A proline sits in a loop between a helix and a strand of the target, the protein component of ribonuclease P from a Rhodobiaceae bacterium. Around it lies a site with isoleucines and threonines on its strands and loops, and positively charged side chains nearby. The binder is a nanobody, numbered sequentially along its chain. Every structure and binding effect described here is a computational prediction, and none is measured.

Target sequence: MSSLIKQKNSLDKQQRIERVVKRSDFIRASKTKPIISRGIILQIFKRGNEENPRYGITVTKKIGNAIIRNRIKRRLRHAIKQLLPKYGKSGYDYILIATNEIHNLTWKDILEEIVNALEGTSE

Starting nanobody: QVQLQESGGGLVQTGGSLRLSCKASGRTSDLFQMAWSRQAPGKQREFVASIIWSNDFTYYSGSVKGRFTVSRDNAKETVYLQMNDLKPEDSAVYYCAAIKGPIFALDVEDFDYWGRGTQVTVSS

Structure prediction before any mutation:
């Protein structure tokens, strides 16, 4: 693959997207400067290694009841897992935080706002 | 566990300035973010500005950006709001708020600790 180029692309396509689970890793990412978009806040932490990209999702209890919070988590999880193969970098953690405005977003809006945050173009 | 006390409110003319202070006391070592909100009569409480305790990241609502500056003095456990170029629509009770969790908050509902507020009145 071109040999190196094709091999690299192949590895990128097969790269696993893992979940951040440790509270200490959420705390670590929270100390970075947040990227604020409509309905979501994105925190990005560079681990400085070659391991797979990881994602985390935070939805506070005040955004809604458990049914509402779980629905938001599911939508954000599907969105970030769909987007990280193209936009994610090895050795990085991506934490999404929902804000109240997320109630006003369609699925297309969620995808667009996450892309805007990942590209660093949110206003 | 954390008590917040605002001060520095008052009456000021349009175009004038005020500096608000918020002193945190009690168990403050875990504070993550402090913020200012405000509530005008008949309106909902709205986010104004905030600062992350550990790294000086500040964030402002669009209505105050460029006119207000938030800062902190960790030795005094105090956050300040410098308000310049004040307008009649800035008249409100200003509240200090704080959260200990590792979550960056923009929604007033996410803050756990609140002061009692200080009145700012901007006369035309």
């Amino acid at each position: 693959m071109s040999s190196l180029i094709k091999q690299k692309n192949s590895l990128d396509k097969q790269q696993r997207i893992e979940r951040v689970v440790k509270r200490s890793d959420f705390i670590r990412a929270s100390k970075t400067k947040p990227i604020i978009s409509r309905g979501i806040i994105l925190q990005i932490f560079k681990r400085g290694n070659e391991e797979n990209p990881r994602y985390g999702i935070t939805v506070t209890k005040k955004i809604g009841n458990a049914i509402i919070r779980n629905r938001i988590k599911r939508r954000l999880r599907h969105a970030i897992k769909q987007l990280l193969p193209k936009y994610g970098k090895s050795g990085y953690d991506y934490i999404l935080i929902a804000t109240n405005e997320i109630h006003n977003l369609t699925w297309k809006d969620i995808l667009e706002e996450i892309v805007n945050a990942l590209e660093g173009t949110s206003e | 566990q954390v008590q917040l006390q605002e001060s520095g409110g008052g009456l000021v003319q349009t175009g004038g300035s005020l500096r608000l202070s918020c002193k945190a006391s009690g168990r403050t070592s875990d504070l993550f973010q402090m913020a200012w909100s405000r509530q005008a009569p008949g309106k909902q409480r709205e986010f104004v500005a905030s600062i992350i305790w550990s790294n000086d990241f500040t964030y402002y609502s669009g209505s105050v950006k460029g006119r207000f500056t938030v800062s902190r003095d960790n030795a005094k456990e105090t956050v300040y709001l410098q308000m310049n170029d004040l307008k009649p629509e800035d008249s409100a009770v200003y509240y200090c708020a704080a959260i200990k969790g590792p979550i960056f908050a923009l929604d007033v509902e996410d803050f756990d600790y609140w002061g009692r507020g200080t009145q700012v009145t901007v006369s035309s």

The proline is the target's P34. At the start, the nanobody's CDR1 loop touches target S30, CDR2 lies along the stretch from K31 to I36, and CDR3 reaches across the strands to K62 and N100. Each variant edits the current lead, initially this starting design, and is compared with it.

What happens when I52F, F104M and D110Q are made together? In CDR2, I52 rests on target P34. In CDR3, F104 covers target P34, I36 and I41, while D110 hydrogen-bonds to target T60. The variant ranks far lower. It has no reliable pose, and with three contact residues changed at once, the loss cannot be assigned to any one.

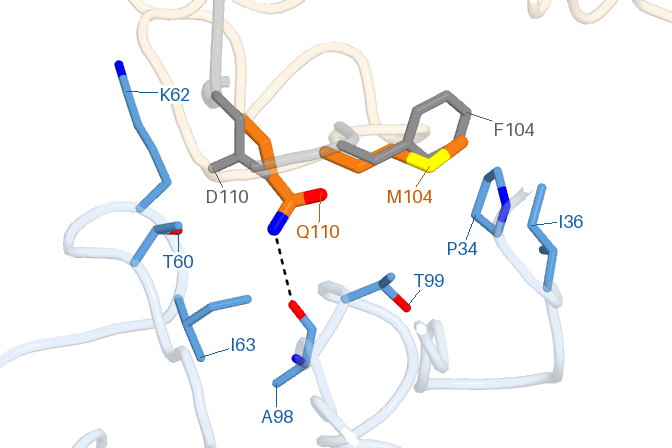
F104M and D110Q near target P34, I36, T60 and K62, with old side chains in gray, new ones in orange and target residues in blue. Here and below, any dashes link polar atoms that lie close in one sampled model; only those that persist from model to model count as bonds in the text.

How does the design respond to F111Y, which adds a hydroxyl to a CDR3 ring that makes no steady contact with the target? Predicted binding is reduced. The pose becomes uncertain, and contacts offer no explanation. The ring may sit against the nanobody itself, where a polar group could be awkward.

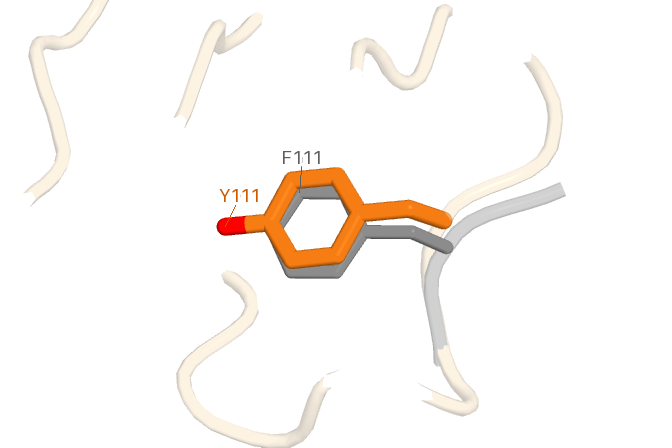
F111Y, with no target residue close enough to be drawn.

What comes of L106I, which moves a side-chain branch closer to the backbone? L106, in CDR3, leans on target I41. Predicted affinity rises sharply, and the variant becomes the current lead. I106 keeps I41 and also reaches target T99, suggesting that a side chain branched at its first carbon fits this surface better.

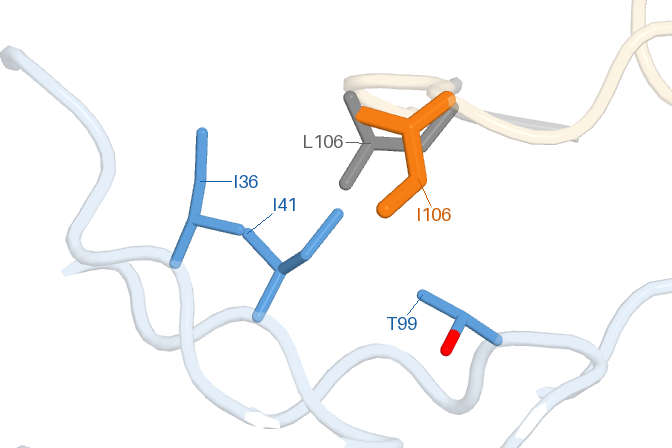
L106I beside target I36, I41 and T99.

What does D107E do, keeping the charge while adding a carbon? D107 lies against target T99 and N100 and hydrogen-bonds to the backbone of N100. This variant ranks much lower. E107 keeps that bond and adds another to N100, and binder I106 picks up target I36. However, binder E109 loses its bond to N100, and binder D110 loses its hold on target T60. The extra length probably displaces the neighbouring stretch of CDR3.

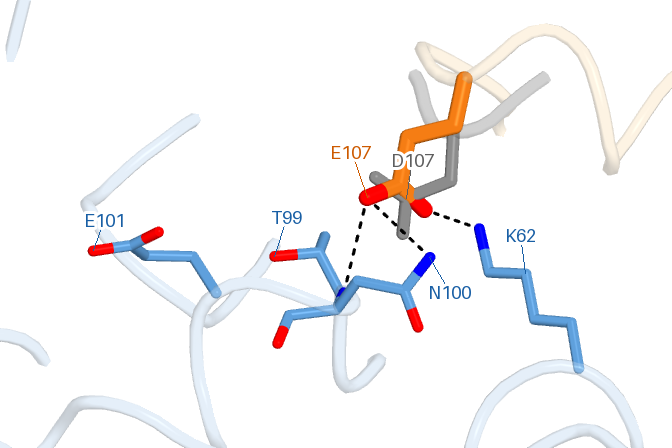
D107E among target K62, T99, N100 and E101.

Where do P102Y, F104S and D107G take the design? P102 touches target I27, F104 covers the patch of P34, I36 and I41, and D107 holds T99 and N100. Predicted affinity falls steeply, and no dependable pose emerges. Losing a rigid proline, a hydrophobic ring and a hydrogen-bonding side chain could each matter, but this variant cannot separate them.

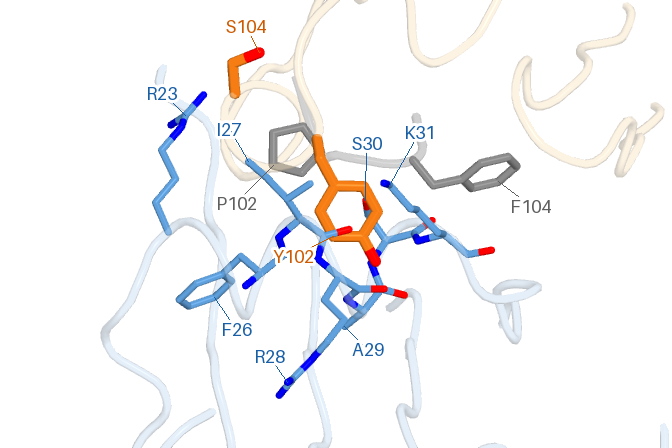
P102Y and F104S, with the variant laid onto the earlier design's pose, near target R23, F26, I27 and S30.

What about F111L, which keeps this non-contacting position hydrophobic but removes its ring? Predicted binding is greatly reduced, again without a trustworthy pose. Since both tyrosine and leucine do worse, phenylalanine may help shape CDR3 in a way that needs a flat, wholly nonpolar side chain.

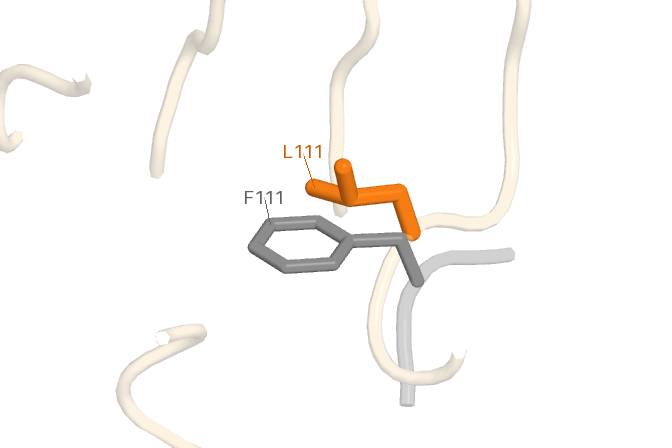
F111L, with no target residue within drawing range.

How do F32Y, I52L and I99K fare as a set? F32, in CDR1, rests on target S30, I52 touches target P34, and I99, in CDR3, has no steady target contact. The variant ranks higher, so all three edits pass into the current lead. Y32 stays against S30 and adds a hydrogen bond to its backbone. L52 only grazes target S30 and T32, K99 makes no steady contact, and binder D110 loosens against target T60. The new bond is a plausible source of the gain, though no edit is isolated.

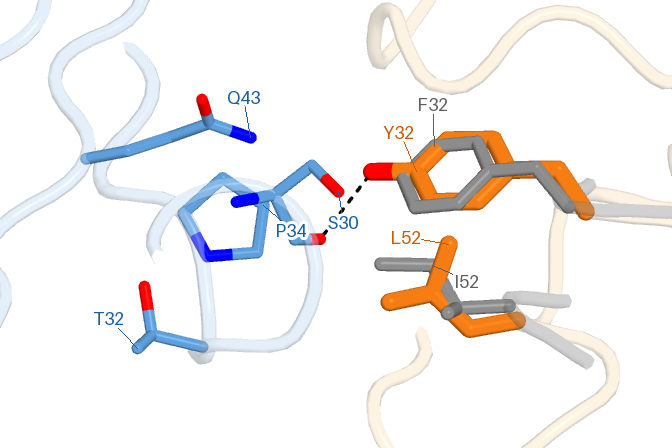
F32Y and I52L near target S30, T32, P34 and Q43.

What does F104M do on its own, replacing the ring over target P34, I36 and I41 with a flexible chain? Predicted binding is essentially unchanged, and the current lead keeps F104. M104 covers the same residues, while binder L52 comes to rest on P34. The patch seems to want hydrophobic bulk, aromatic or otherwise.

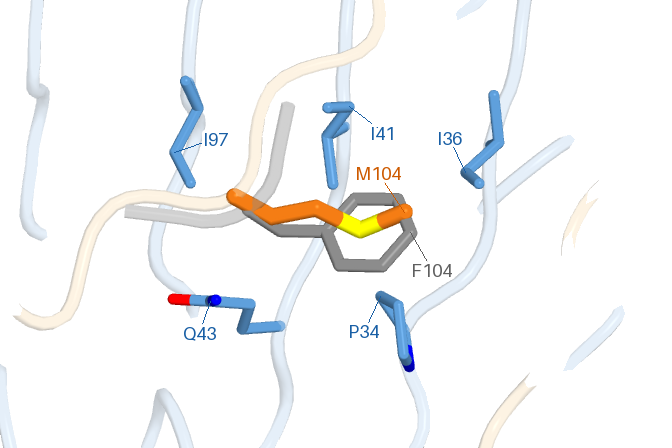
F104M with target P34, I36, I41, Q43 and I97.

And how does that same contact with P34, I36 and I41 respond to F104D? Predicted affinity drops a long way, and the binder cannot be placed with confidence. A short, charged side chain would cover little of the patch and would be costly to strip of water, which may be why it behaves so unlike methionine.

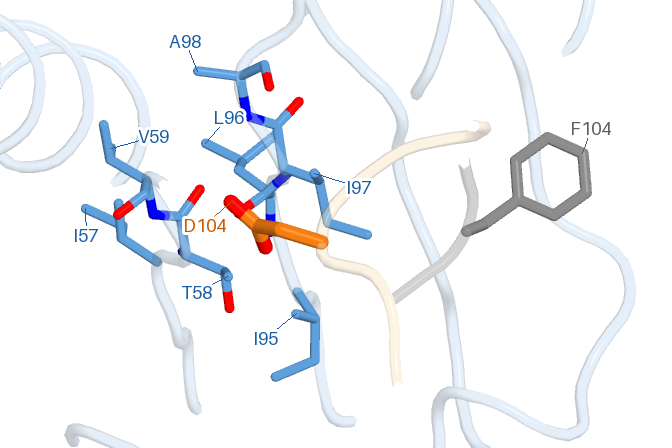
F104D, with the variant laid onto the earlier design's pose, near target T58, V59, L96 and I97.

What follows from the charge reversal D110K? In the current lead, D110 only brushes target T60 and K62. The variant ranks far lower. K110 lies against K62 and hydrogen-bonds to the backbone of target A98, but this puts two positive charges side by side. Their repulsion probably outweighs the new contacts.

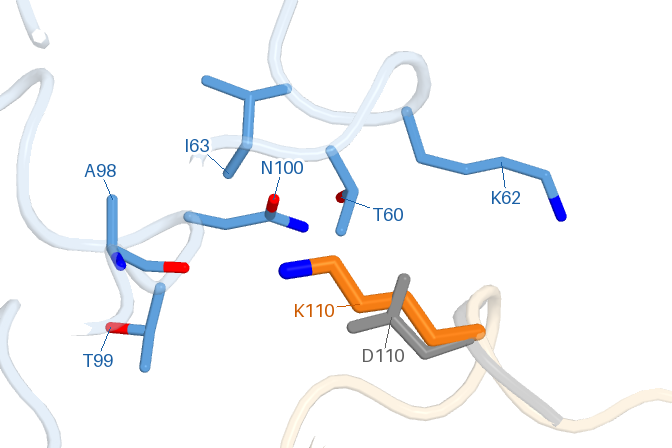
D110K among target T60, K62, A98 and N100.

What is the effect of I103R, at the CDR3 position that sits on target T58, T60 and I97? Predicted affinity falls. R103 touches the same residues, binder Y32 gains a hydrogen bond to target Q43, and binder P102 meets target F26. The contacts therefore do not explain the loss, although a charge with no acidic partner may suit this spot less than compact isoleucine.

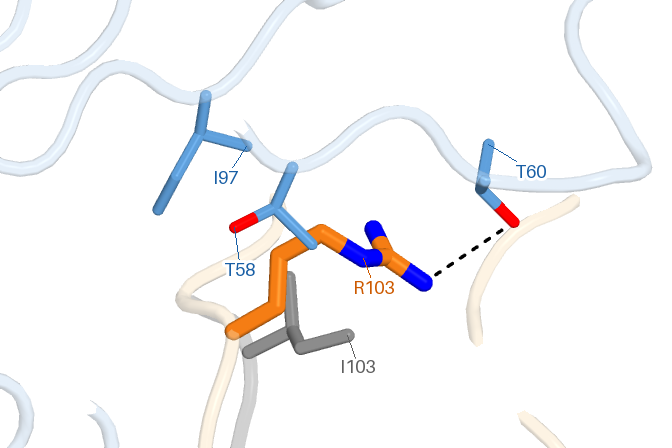
I103R against target T58, T60 and I97.

How do N55Y, F57W and I106E play out? In CDR2, N55 hydrogen-bonds to the backbone of target K31, and F57 spans target K33, P34 and I36. I106 touches target I41 and T99. Predicted binding is heavily reduced, with no credible pose. Larger rings might crowd the target's loop, and an acid might sit badly beside I41, but their shares are unknown.

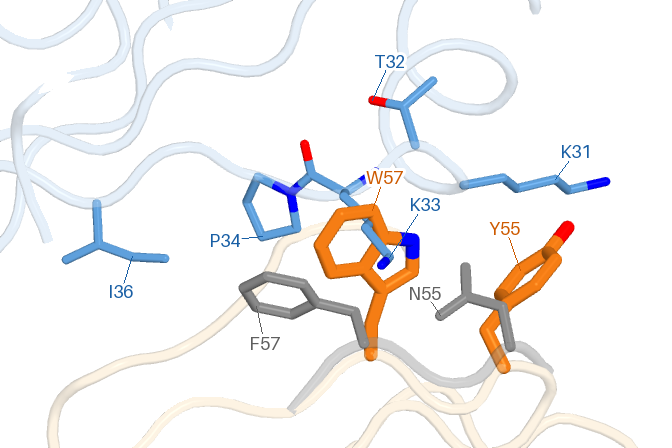
N55Y and F57W, with the variant laid onto the earlier design's pose, beside target K31, K33, P34 and I36.

What do I103L, I106L and D110Q bring? I103 sits on target T58, T60 and I97, I106 on I41 and T99, and D110 lightly touches T60 and K62. The combination ranks much lower. L103 loses T60, and L106 trades T99 for target I36. Q110 bonds to T60 and presses on K62, and binder Y32 bonds to target Q43. Restoring L106 undoes an earlier large gain, making it a likely contributor, though the other edits may add to the loss.

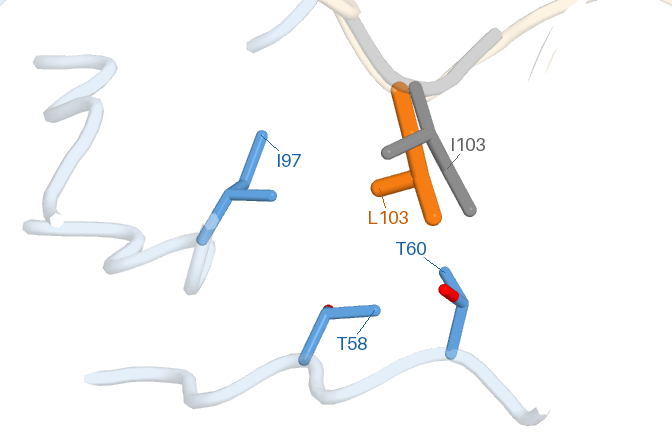
I103L beside target T58, T60 and I97.

What happens with I106V, which trims one carbon from the side chain touching target I41 and T99? The ranking holds about level, and the current lead retains I106. V106 lets go of I41 but keeps T99. Valine and isoleucine both branch next to the backbone, unlike leucine, so that shape and the T99 contact appear to matter more than length.

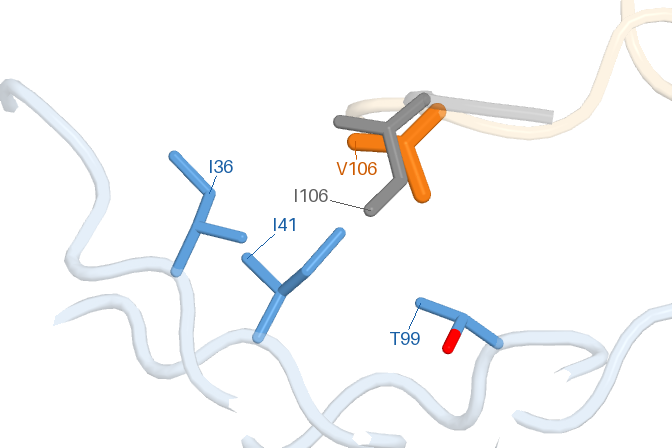
I106V near target I36, I41 and T99.

How does G101D affect things, placing an acid where a CDR3 glycine makes no steady target contact? Predicted binding is improved, and D101 joins the current lead. It has no steady contact either, although binder I106 now also reaches target I36. The effect looks indirect: aspartate may restrain the loop, or its charge may complement the positively charged target.

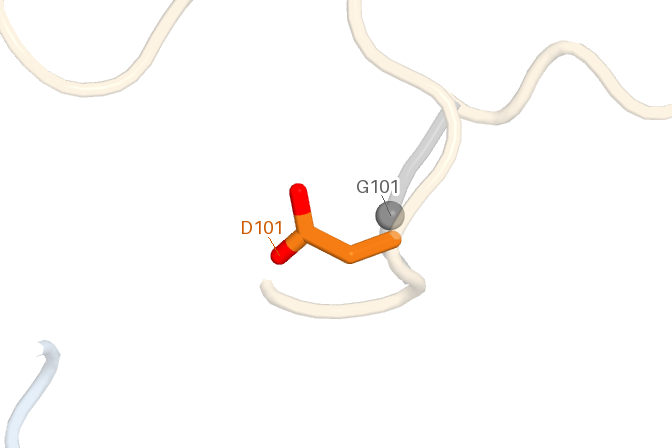
G101D, with no target residue near enough to be drawn.

What does Y32I change? Y32 rests on target S30 and hydrogen-bonds to its backbone. Predicted affinity falls sharply. I32 merely skims target I27 and S30. Binder S54 gains a bond to the backbone of target K31 and binder F57 shifts from T32 to I36, but binder I106 loses I36 and I41. Without the tyrosine's reach and hydroxyl, the nanobody seems to settle differently across the site.

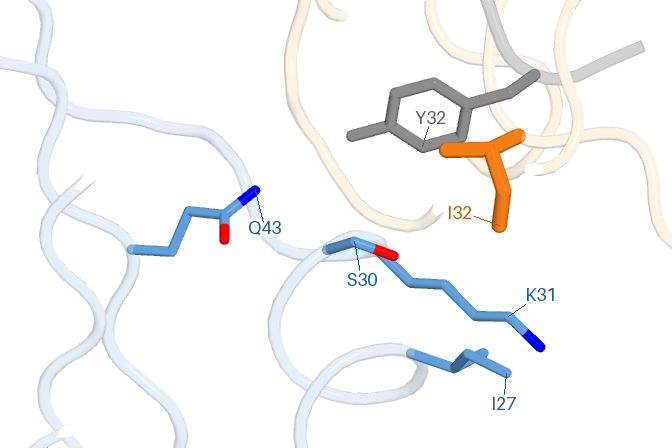
Y32I near target I27, S30, K31 and Q43.

What results from Y32S, Y59F and I106V together? Y32 holds target S30, Y59 in CDR2 lies on target I36, and I106 touches I36, I41 and T99. The variant ranks far lower. S32 makes no steady contact, F59 keeps I36, V106 keeps I41 and T99, and binder F57 again moves from T32 to I36. Because I106V alone made little difference earlier, Y32S is the likeliest cause, though it is not isolated.

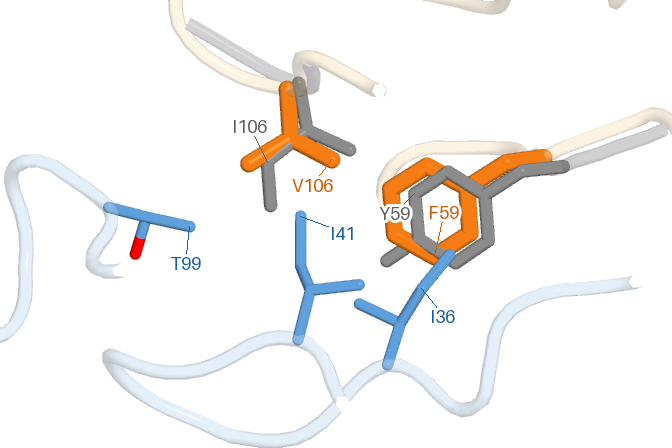
I106V and Y59F beside target I36, I41 and T99.

How does Y32W compare, putting a larger ring in place of the tyrosine that bonds to target S30? Predicted binding is reduced, though less than with isoleucine. W32 lies against target S30 and K31 but lacks the hydrogen bond, and binder N55 loses its bond to the K31 backbone. An aromatic ring apparently preserves some of the fit, while tyrosine offers the better size and polarity.

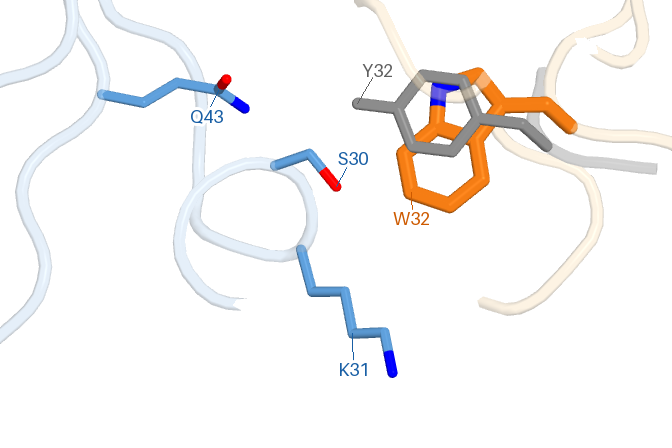
Y32W with target S30, K31 and Q43.

The best design overall carries F32Y, I52L, I99K, G101D and L106I. It ranks far higher than the start, and its interface is predicted with confidence.

Final nanobody: QVQLQESGGGLVQTGGSLRLSCKASGRTSDLYQMAWSRQAPGKQREFVASILWSNDFTYYSGSVKGRFTVSRDNAKETVYLQMNDLKPEDSAVYYCAAKKDPIFAIDVEDFDYWGRGTQVTVSS

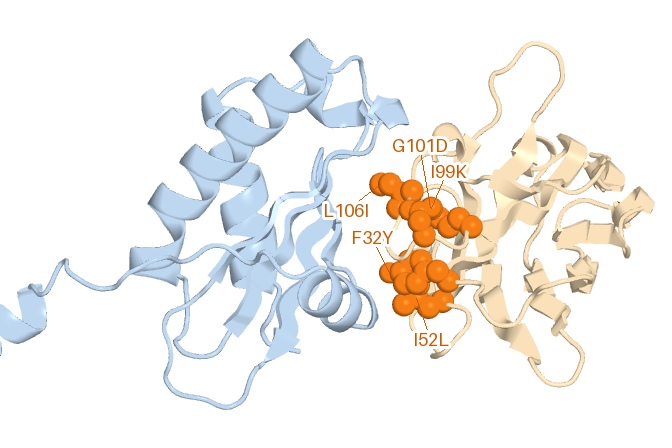
The whole final complex, with the target in pale blue, the binder in pale orange and side chains that differ from the start as orange spheres.

For this target, the predictions favor a hydrophobic centre. Binder position 104 needs a bulky nonpolar side chain, phenylalanine or methionine, over target P34, I36 and I41. Position 106 prefers isoleucine or valine against target T99, and isoleucine is the best residue tried at 103, on target T58, T60 and I97. Binder F57 and Y59 extend this cover along target K31 to I36.

At the edges, the predictions favor well-placed polar groups. Binder Y32 and N55 bond to the backbone of target S30 and K31. On the acidic side of CDR3, D107 and E109 hold target N100, D110 bonds to T60, and D112 forms a salt bridge with K62. Away from direct contact, aspartate at 101 and phenylalanine at 111 are preferred. The changes to avoid are an acid at 104, a positive charge at 103 or 110, leucine at 106, a longer acid at 107 and the loss of the tyrosine at 32.